Scientist: What surface of the target does this antibody cover?

Colleague: Mainly a helix near the N terminus of a rhodanese-like domain-containing protein from Cylindrospermopsis, and the loop that follows it.

Scientist: The target sequence is: MSNLTAEASELIARLRWGQPALTIVDLRDRPTYNHHRITGAISIPLGNLAERAKSSIHQDRQIYVYGENDMHATQGANILESAGFRNVGIISGGLPAWKTFGGPTEGFKP

The starting Fv is: VH: QVQLVQSGAEVKKPGASVKVSCKAFGYTFTSNIMHWVRQAPGQGLEWVGWIDPNSGGTRYAQKFQGRVTMTRDTSISTAYMELSRLRSDDTAVYYCAREPPGNFLRLDSWGQGTMVTVSS VL: DIQMTQSPSSVSASVGDRVTIACQASQYINGNLNWYQQRPGKAPQLLIYAASNLHSGVPSRFSGSGSGTDFTLTINSLQPEDFATYYCQQIYDPPGTFGGGTKLEIK

The two are predicted to dock like this:
């Protein structure tokens, strides 16, 4: 089972074309998420990812994850795939790449 | 094996409407976006719009807004494009093309095309 | 709309040649560019996505490069089946403008 990898610029472009239903999951810890995150991302840290995702996300939903780095994101994607999610990918380069390509972000930062 | 099979060629008069169908095989119809792209004879490619078969949501290129309607019937895995108030410059081959989940805006499978001829 | 300018509009080459096709965007589009091949009488086929990534099943003699506004498709060691028209498409923003095409003719 291979994980899809999307460059941030591709996902940002897709959003400009109008929204297919997709969910972005931030795998970093909650305090890091609260400080600064991709707009609309939901917080599900790695440790309880499978349980929380199964209870809140349909298994056919397109999901993209990002973490502290791509290794962390790959771990999360593998967990989701093993839990039965069919359309899981990672955002290569995470939040830093997202910002570089002009993607919207939110958080406590002024 | 992914396959998109389109309805046959159409000849129409100016002012009429045409509805082209695209039946999907070999994948989960509702999990993939369907695009429509046209090509006038001897010309390049032009994007018309997309439909999300799951929700029925659509986006159309501005030049077609108000004249194009994209629909689908999920029970038979079929997408439709209807173009109204046809003009001679609407003469083109109309293609459906699939955007798979996670492969953003990559049209990886195309129908064989439907020739629509608009003549007086 | 973002305009896409392809050059040349046509090129004539021999089997075994190296052919380069250029595509220029009217504004910065990151690497949001796909390349399509269309053989005569056939639907287009995806060759390259995100400027430089080969689509599954595409021969390695095809390669793409570029970022920003200037992009290149290269065919190394041209084969008879490469006779086709090649289109770039920006996918940065709707309506996803295609270039005007480059027709590759075999001498």
């Amino acid at each position: 089972m291979s994980n899809l990898t999307a460059e941030a610029s591709e996902l940002i472009a897709r959003l400009r074309w109008g929204q297919p239903a997709l969910t972005i999951v931030d795998l970093r810890d909650r305090p890091t998420y609260n400080h600064h995150r991709i707009t609309g991302a939901i917080s599900i840290p790695l440790g309880n990812l499978a349980e929380r995702a199964k209870s809140s996300i349909h298994q056919d939903r397109q999901i993209y994850v990002y973490g502290e780095n791509d290794m962390h994101a790959t771990q999360g994607a593998n967990i989701l795939e093993s839990a039965g999610f069919r359309n899981v990918g990672i955002i290569s380069g995470g939040l830093p790449a997202w910002k570089t390509f002009g993607g919207p972000t939110e958080g406590f930062k002024p | 094996q992914v396959q998109l099979v389109q309805s046959g060629a159409e000849v129409k008069k100016p002012g009429a409407s045409v509805k082209v169908s695209c039946k999907a095989f070999g994948y989960t119809f509702t999990s993939n976006i369907m695009h429509w792209v046209r090509q006038a004879p001897g010309q390049g490619l032009e994007w018309v719009g997309w439909i999300d078969p799951n929700s029925g949501g659509t986006r159309y290129a501005q030049k077609f807004q108000g004249r194009v309607t994209m629909t689908r019937d999920t029970s038979i895995s079929t997408a439709y494009m209807e173009l109204s108030r046809l003009r001679s410059d609407d003469t083109a081959v109309y293609y459906c093309a699939r955007e798979p989940p996670g492969n953003f805006l990559r049209l990886d499978s195309w129908g064989q095309g439907t020739m629509v001829t608009v003549s007086s | 709309d973002i305009q896409m300018t392809q050059s040349p509009s046509s090129v004539s080459a021999s089997v075994g040649d190296r052919v380069t096709i250029a595509c220029q965007a009217s504004q910065y589009i990151n690497g949001n560019l796909n390349w399509y091949q269309q053989r005569p009488g056939k639907a287009p086929q995806l060759l390259i996505y995100a400027a430089s990534n080969l689509h599954s099943g595409v021969p390695s003699r095809f390669s793409g490069s570029g970022s920003g506004t200037d992009f290149t498709l290269t065919i190394n060691s041209l084969q008879p089946e490469d006779f086709a028209t090649y289109y770039c498409q920006q996918i940065y923003d709707p309506p996803g403008t295609f270039g005007g095409g480059t027709k590759l003719e075999i001498k």

Colleague: Binder residues carry HC or LC, for heavy or light chain, and are numbered sequentially along each; all other residues are the target's. Every structure and outcome here is computed, not measured in an assay.

Scientist: With the start as our baseline, does HC L105A + LC Y92K + LC P94A impair binding?

Colleague: Yes, predicted binding is severely impaired. In the baseline, HC Leu105 rests on target Arg14 and Trp17, LC Tyr92 on Arg16, and LC Pro94 on Arg16 and Trp17. The variant cannot be placed reliably, so its contacts are unknown, and no single edit can be blamed.

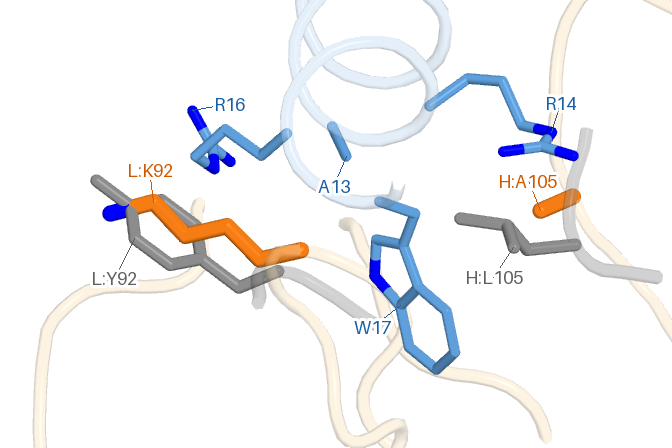
HC L105A + LC Y92K overlaid on the baseline pose near target Ala13, Arg14, Arg16 and Trp17, with old side chains gray, new ones orange and target residues blue. These views use one predicted model apiece and draw its polar contacts as dashes; the description keeps to bonds found in a majority of the models.

Scientist: If I introduce HC P101I, does binding go down?

Colleague: No, it is predicted to hold about steady. This CDR-H3 proline only grazes target Leu4 and Gln62. Isoleucine packs against Gln62 without evident benefit, so the baseline stays.

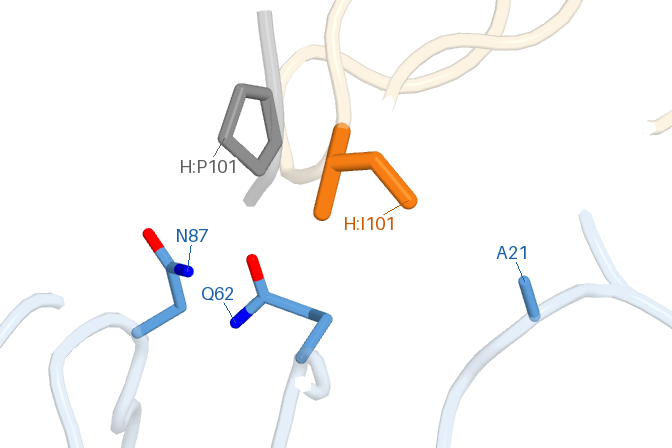
HC P101I beside target Ala21, Gln62 and Asn87.

Scientist: What consequence does HC G102F have?

Colleague: Predicted binding becomes stronger. Glycine in CDR-H3 hardly reaches the target, whereas phenylalanine lies against Leu4 and the strand residues Tyr64, Asn87 and Val88. The ring probably buries a largely nonpolar patch that glycine leaves uncovered. This variant becomes the baseline.

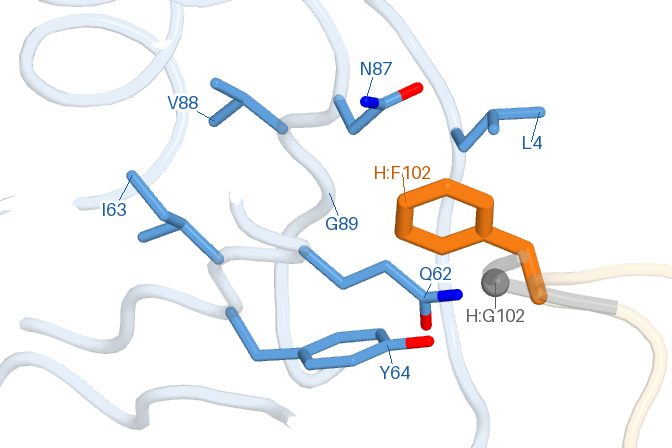
HC G102F with target Leu4, Tyr64, Asn87, Val88 and their neighbours.

Scientist: How does LC N32F affect the thermodynamic favourability of binding?

Colleague: It goes up in the prediction. This CDR-L1 position trades a hydrogen bond to the target's Ser9 backbone for packing against Ser9, Ile12, Ala13 and Phe101, a surface that plausibly suits a hydrophobic ring. The pose shifts, extending HC Phe102 onto Ile63 and Gly89 while costing HC Trp50 and HC Arg59 hydrogen bonds. The edit joins the baseline.

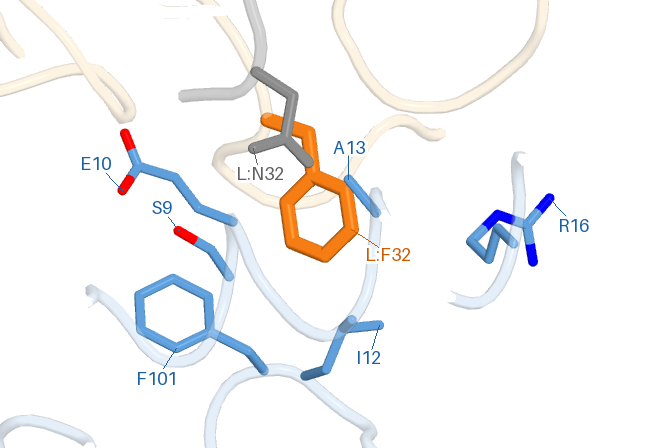
LC N32F with target Ser9, Ile12, Ala13 and Phe101.

Scientist: Does HC I33H + LC P94L + LC G96W impair binding?

Colleague: Yes, modelled binding is far weaker, and the baseline stands. There, HC Ile33 contacts target Gln19, while LC Pro94 sits against Trp17 and LC Gly96 brushes it. Larger residues might crowd Trp17, but the variant has no dependable pose to confirm that.

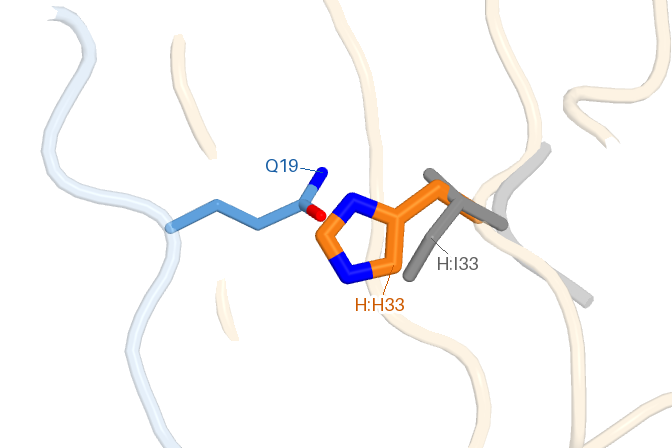
HC I33H overlaid on the baseline pose beside target Gln19.

Scientist: So if I introduce HC F104S + LC I91Y + LC P95T, does binding go down?

Colleague: Yes, it is predicted to drop sharply. HC Phe104 in CDR-H3 spans target Glu10, Ala13, Arg14, Trp17 and Gln19; serine retains only Arg14. LC Tyr91 keeps the backbone hydrogen bond to Trp17, LC Thr95 loses proline's faint contact there, and the pose moves. Losing the ring is a plausible cause, though not isolated here. None of these is kept.

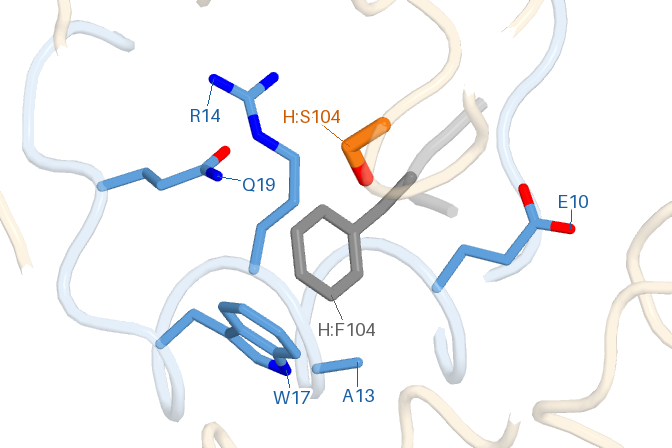
HC F104S with target Glu10, Ala13, Arg14, Trp17 and Gln19.

Scientist: What consequence does HC P101I have on the present baseline?

Colleague: Predicted binding becomes much weaker, so proline stays. Isoleucine turns a marginal contact with target Gln62 into packing on Gln62 and Asn87, but the pose shifts. Despite new hydrogen bonds from CDR-H2, HC Phe102 loses Ile63, HC Phe104 loses Gln19 and HC Arg106 stops packing on Glu10. The edit's effect apparently depends on its surroundings.

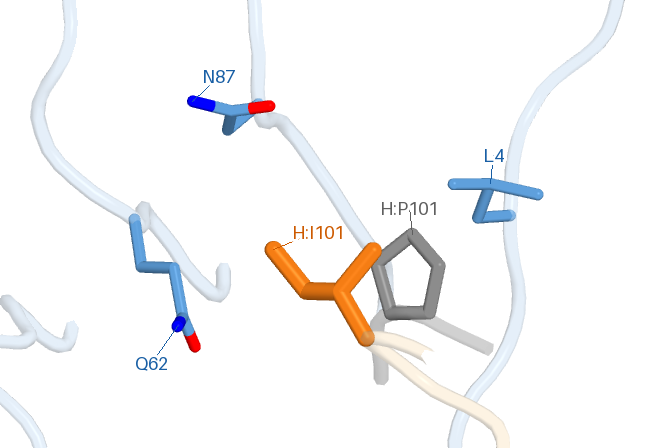
HC P101I beside target Leu4, Gln62 and Asn87.

Scientist: How is the favourability of binding affected by HC F104L?

Colleague: Computed favourability falls steeply. Leucine retains target Ala13, Arg14 and Trp17 but misses Glu10 and Gln19, and in the altered pose HC Arg106 loses its salt bridge to Glu10. Hydrophobicity alone seems insufficient without the broad ring. The baseline is unchanged.

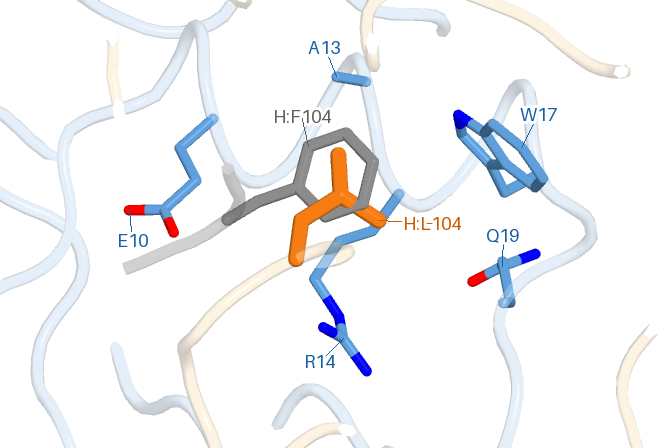
HC F104L with target Glu10, Ala13, Arg14, Trp17 and Gln19.

Scientist: Does LC Y92M impair binding?

Colleague: Yes, heavily, according to the prediction. This CDR-L3 tyrosine lies against target Arg16, and its backbone hydrogen-bonds to Arg16 and Trp17. Methionine only skims them, suggesting that the ring also holds the backbone in position. Tyrosine stays.

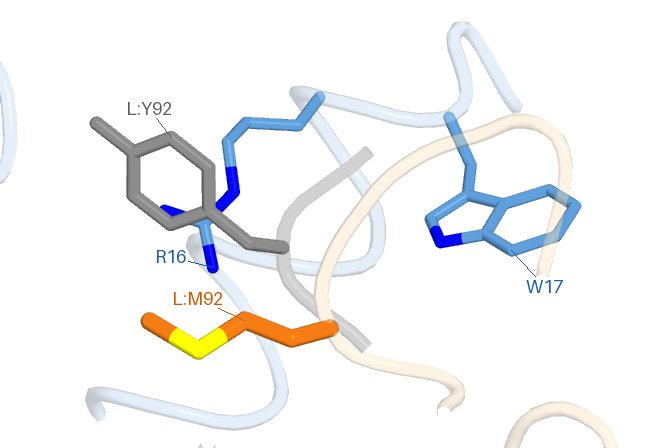
LC Y92M beside target Arg16 and Trp17.

Scientist: If I introduce HC P101I + HC N103R + LC I91Y, does binding go down?

Colleague: No, predicted binding goes up. HC Ile101 packs against target Gln62 and Asn87, where proline only grazes Gln62. HC Arg103 replaces a scarcely engaged asparagine, hydrogen-bonding to the Thr5 backbone and touching Ala6. LC Tyr91 keeps its backbone bond to Trp17 and adds a hydrogen bond to Ser9 and packing along Ser9, Glu10 and Ala13. HC Phe102 also gains a backbone hydrogen bond to Tyr64. The longer side chains may widen the interface, but the credit belongs to the combination, which becomes the baseline.

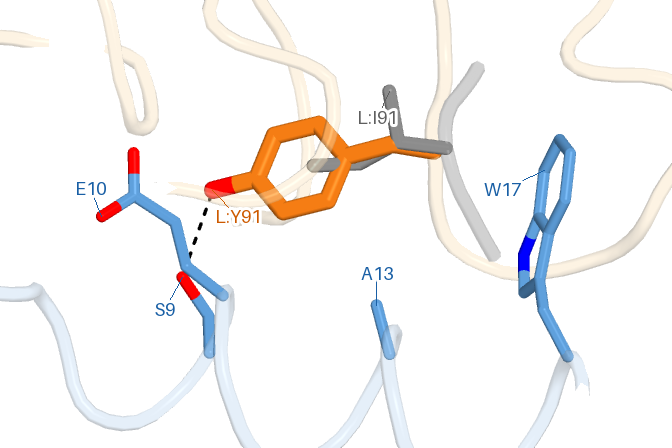
LC I91Y with target Ser9, Glu10, Ala13 and Trp17.

Scientist: What does HC R59N + HC F104M + LC G31D do to binding?

Colleague: Modelled binding becomes far weaker. HC Asn59 preserves the hydrogen bond to the target's Trp17 backbone, and LC Asp31, like glycine, hardly engages. HC Met104 loses Gln19, while HC Phe102 loses its bond to Tyr64. Removing the ring again may matter, but the edits cannot be separated. The baseline stands.

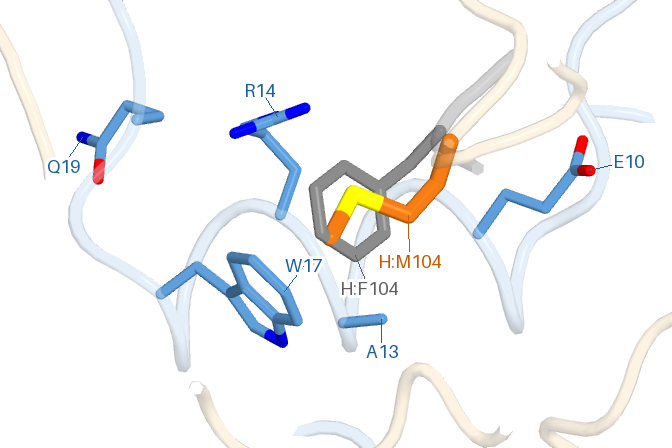
HC F104M with target Glu10, Ala13, Arg14, Trp17 and Gln19.

Scientist: How does HC F104L alone affect favourability on this baseline?

Colleague: It is predicted to go far down. Leucine gains a backbone hydrogen bond to target Glu10 but again gives up packing on Glu10 and Gln19. That supports a need for the ring's reach, and phenylalanine stays.

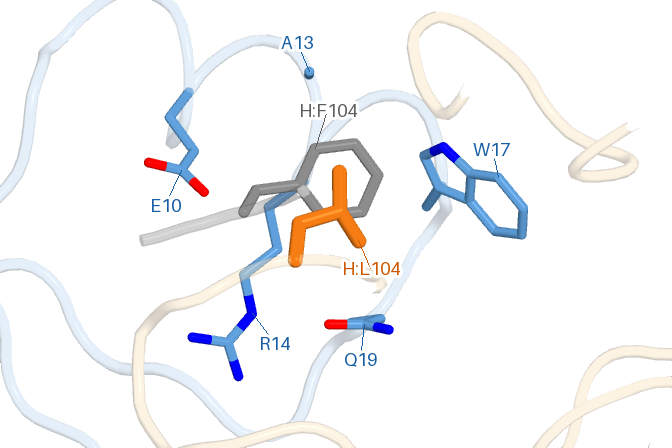
HC F104L among target Glu10, Ala13, Arg14, Trp17 and Gln19.

Scientist: Does HC W50L impair binding?

Colleague: Yes, predicted binding suffers greatly, so the edit is dropped. Both CDR-H2 side chains contact target Trp17 and Gln19, so the local contacts don't explain it. Elsewhere, HC Ile33 loses Gln19, HC Phe102 its Tyr64 hydrogen bond and HC Arg103 its Ala6 contact; perhaps tryptophan's bulk supports the neighbouring loops.

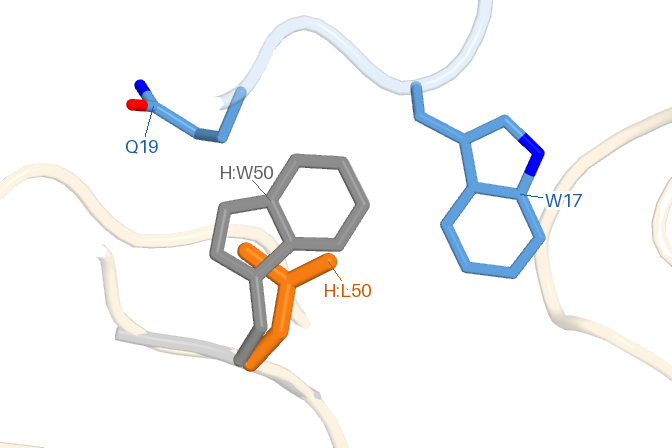
HC W50L beside target Trp17 and Gln19, with the baseline overlaid on the variant's pose.

Scientist: So if I introduce HC F102R, does binding go down?

Colleague: Yes, a large drop is predicted. Phenylalanine covers target Leu4, Gln62 through Tyr64, and Asn87 through Gly89. Arginine keeps only Tyr64 and Gly89, and HC Arg103 lets go of Thr5 and Ala6. A flexible, charged chain probably suits this patch poorly. The baseline remains.

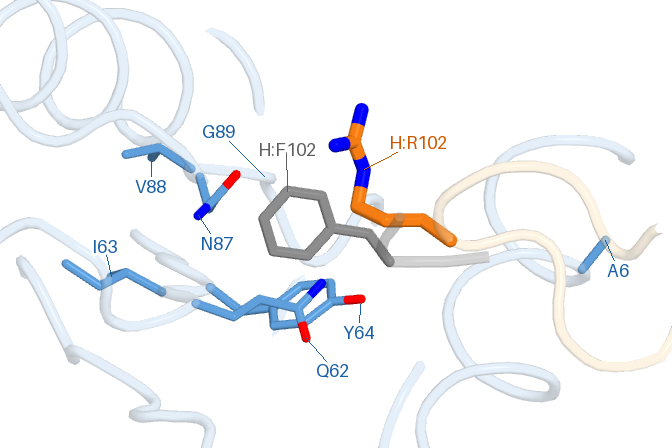
HC F102R with target Gln62, Ile63, Tyr64, Asn87, Val88 and Gly89.

Scientist: What consequence does HC F102V + HC R103T + LC Y49N have?

Colleague: Computed binding becomes much weaker. HC Val102 reaches only target Leu4, HC Thr103 exchanges Thr5 and Ala6 for a backbone hydrogen bond to Arg14, and LC Asn49 loses the framework tyrosine's contact with Glu7. The pose shifts, breaking the HC Arg106 salt bridge. Any of these smaller side chains could contribute, and none is kept.

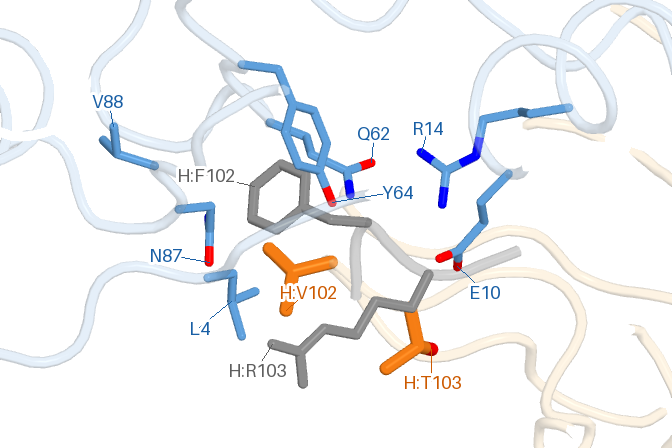
HC F102V + HC R103T with target Leu4, Arg14, Tyr64 and nearby residues.

Scientist: Which design is best overall?

Colleague: The one carrying HC P101I + HC G102F + HC N103R + LC N32F + LC I91Y, predicted to bind far better than the start, with a confidently modelled interface. Its sequence is: VH: QVQLVQSGAEVKKPGASVKVSCKAFGYTFTSNIMHWVRQAPGQGLEWVGWIDPNSGGTRYAQKFQGRVTMTRDTSISTAYMELSRLRSDDTAVYYCAREPIFRFLRLDSWGQGTMVTVSS VL: DIQMTQSPSSVSASVGDRVTIACQASQYINGFLNWYQQRPGKAPQLLIYAASNLHSGVPSRFSGSGSGTDFTLTINSLQPEDFATYYCQQYYDPPGTFGGGTKLEIK

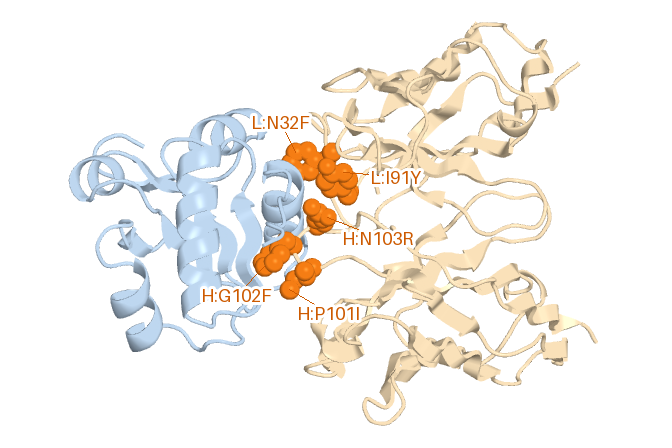
The final complex, with the target pale blue, the binder pale orange and side chains that differ from the start as orange spheres.

Scientist: So what does this target want from a binder?

Colleague: The predictions favor aromatic side chains: HC Phe102 on the strand patch around target Tyr64, LC Phe32 against Ile12 and Phe101, HC Phe104 across the helix, LC Tyr92 on Arg16, and HC Trp50 beside Trp17. Salt bridges from HC Arg106 to Glu10 and LC Asp93 to Arg16 accompany them. HC Ile101, HC Arg103 and LC Tyr91 are favored as a set, though the isoleucine alone is neutral or harmful. The predictions argue against combined substitutions around target Trp17 that remove LC Pro94, and against replacing the rings at HC 50, HC 102, HC 104 or LC 92 with aliphatic or charged side chains.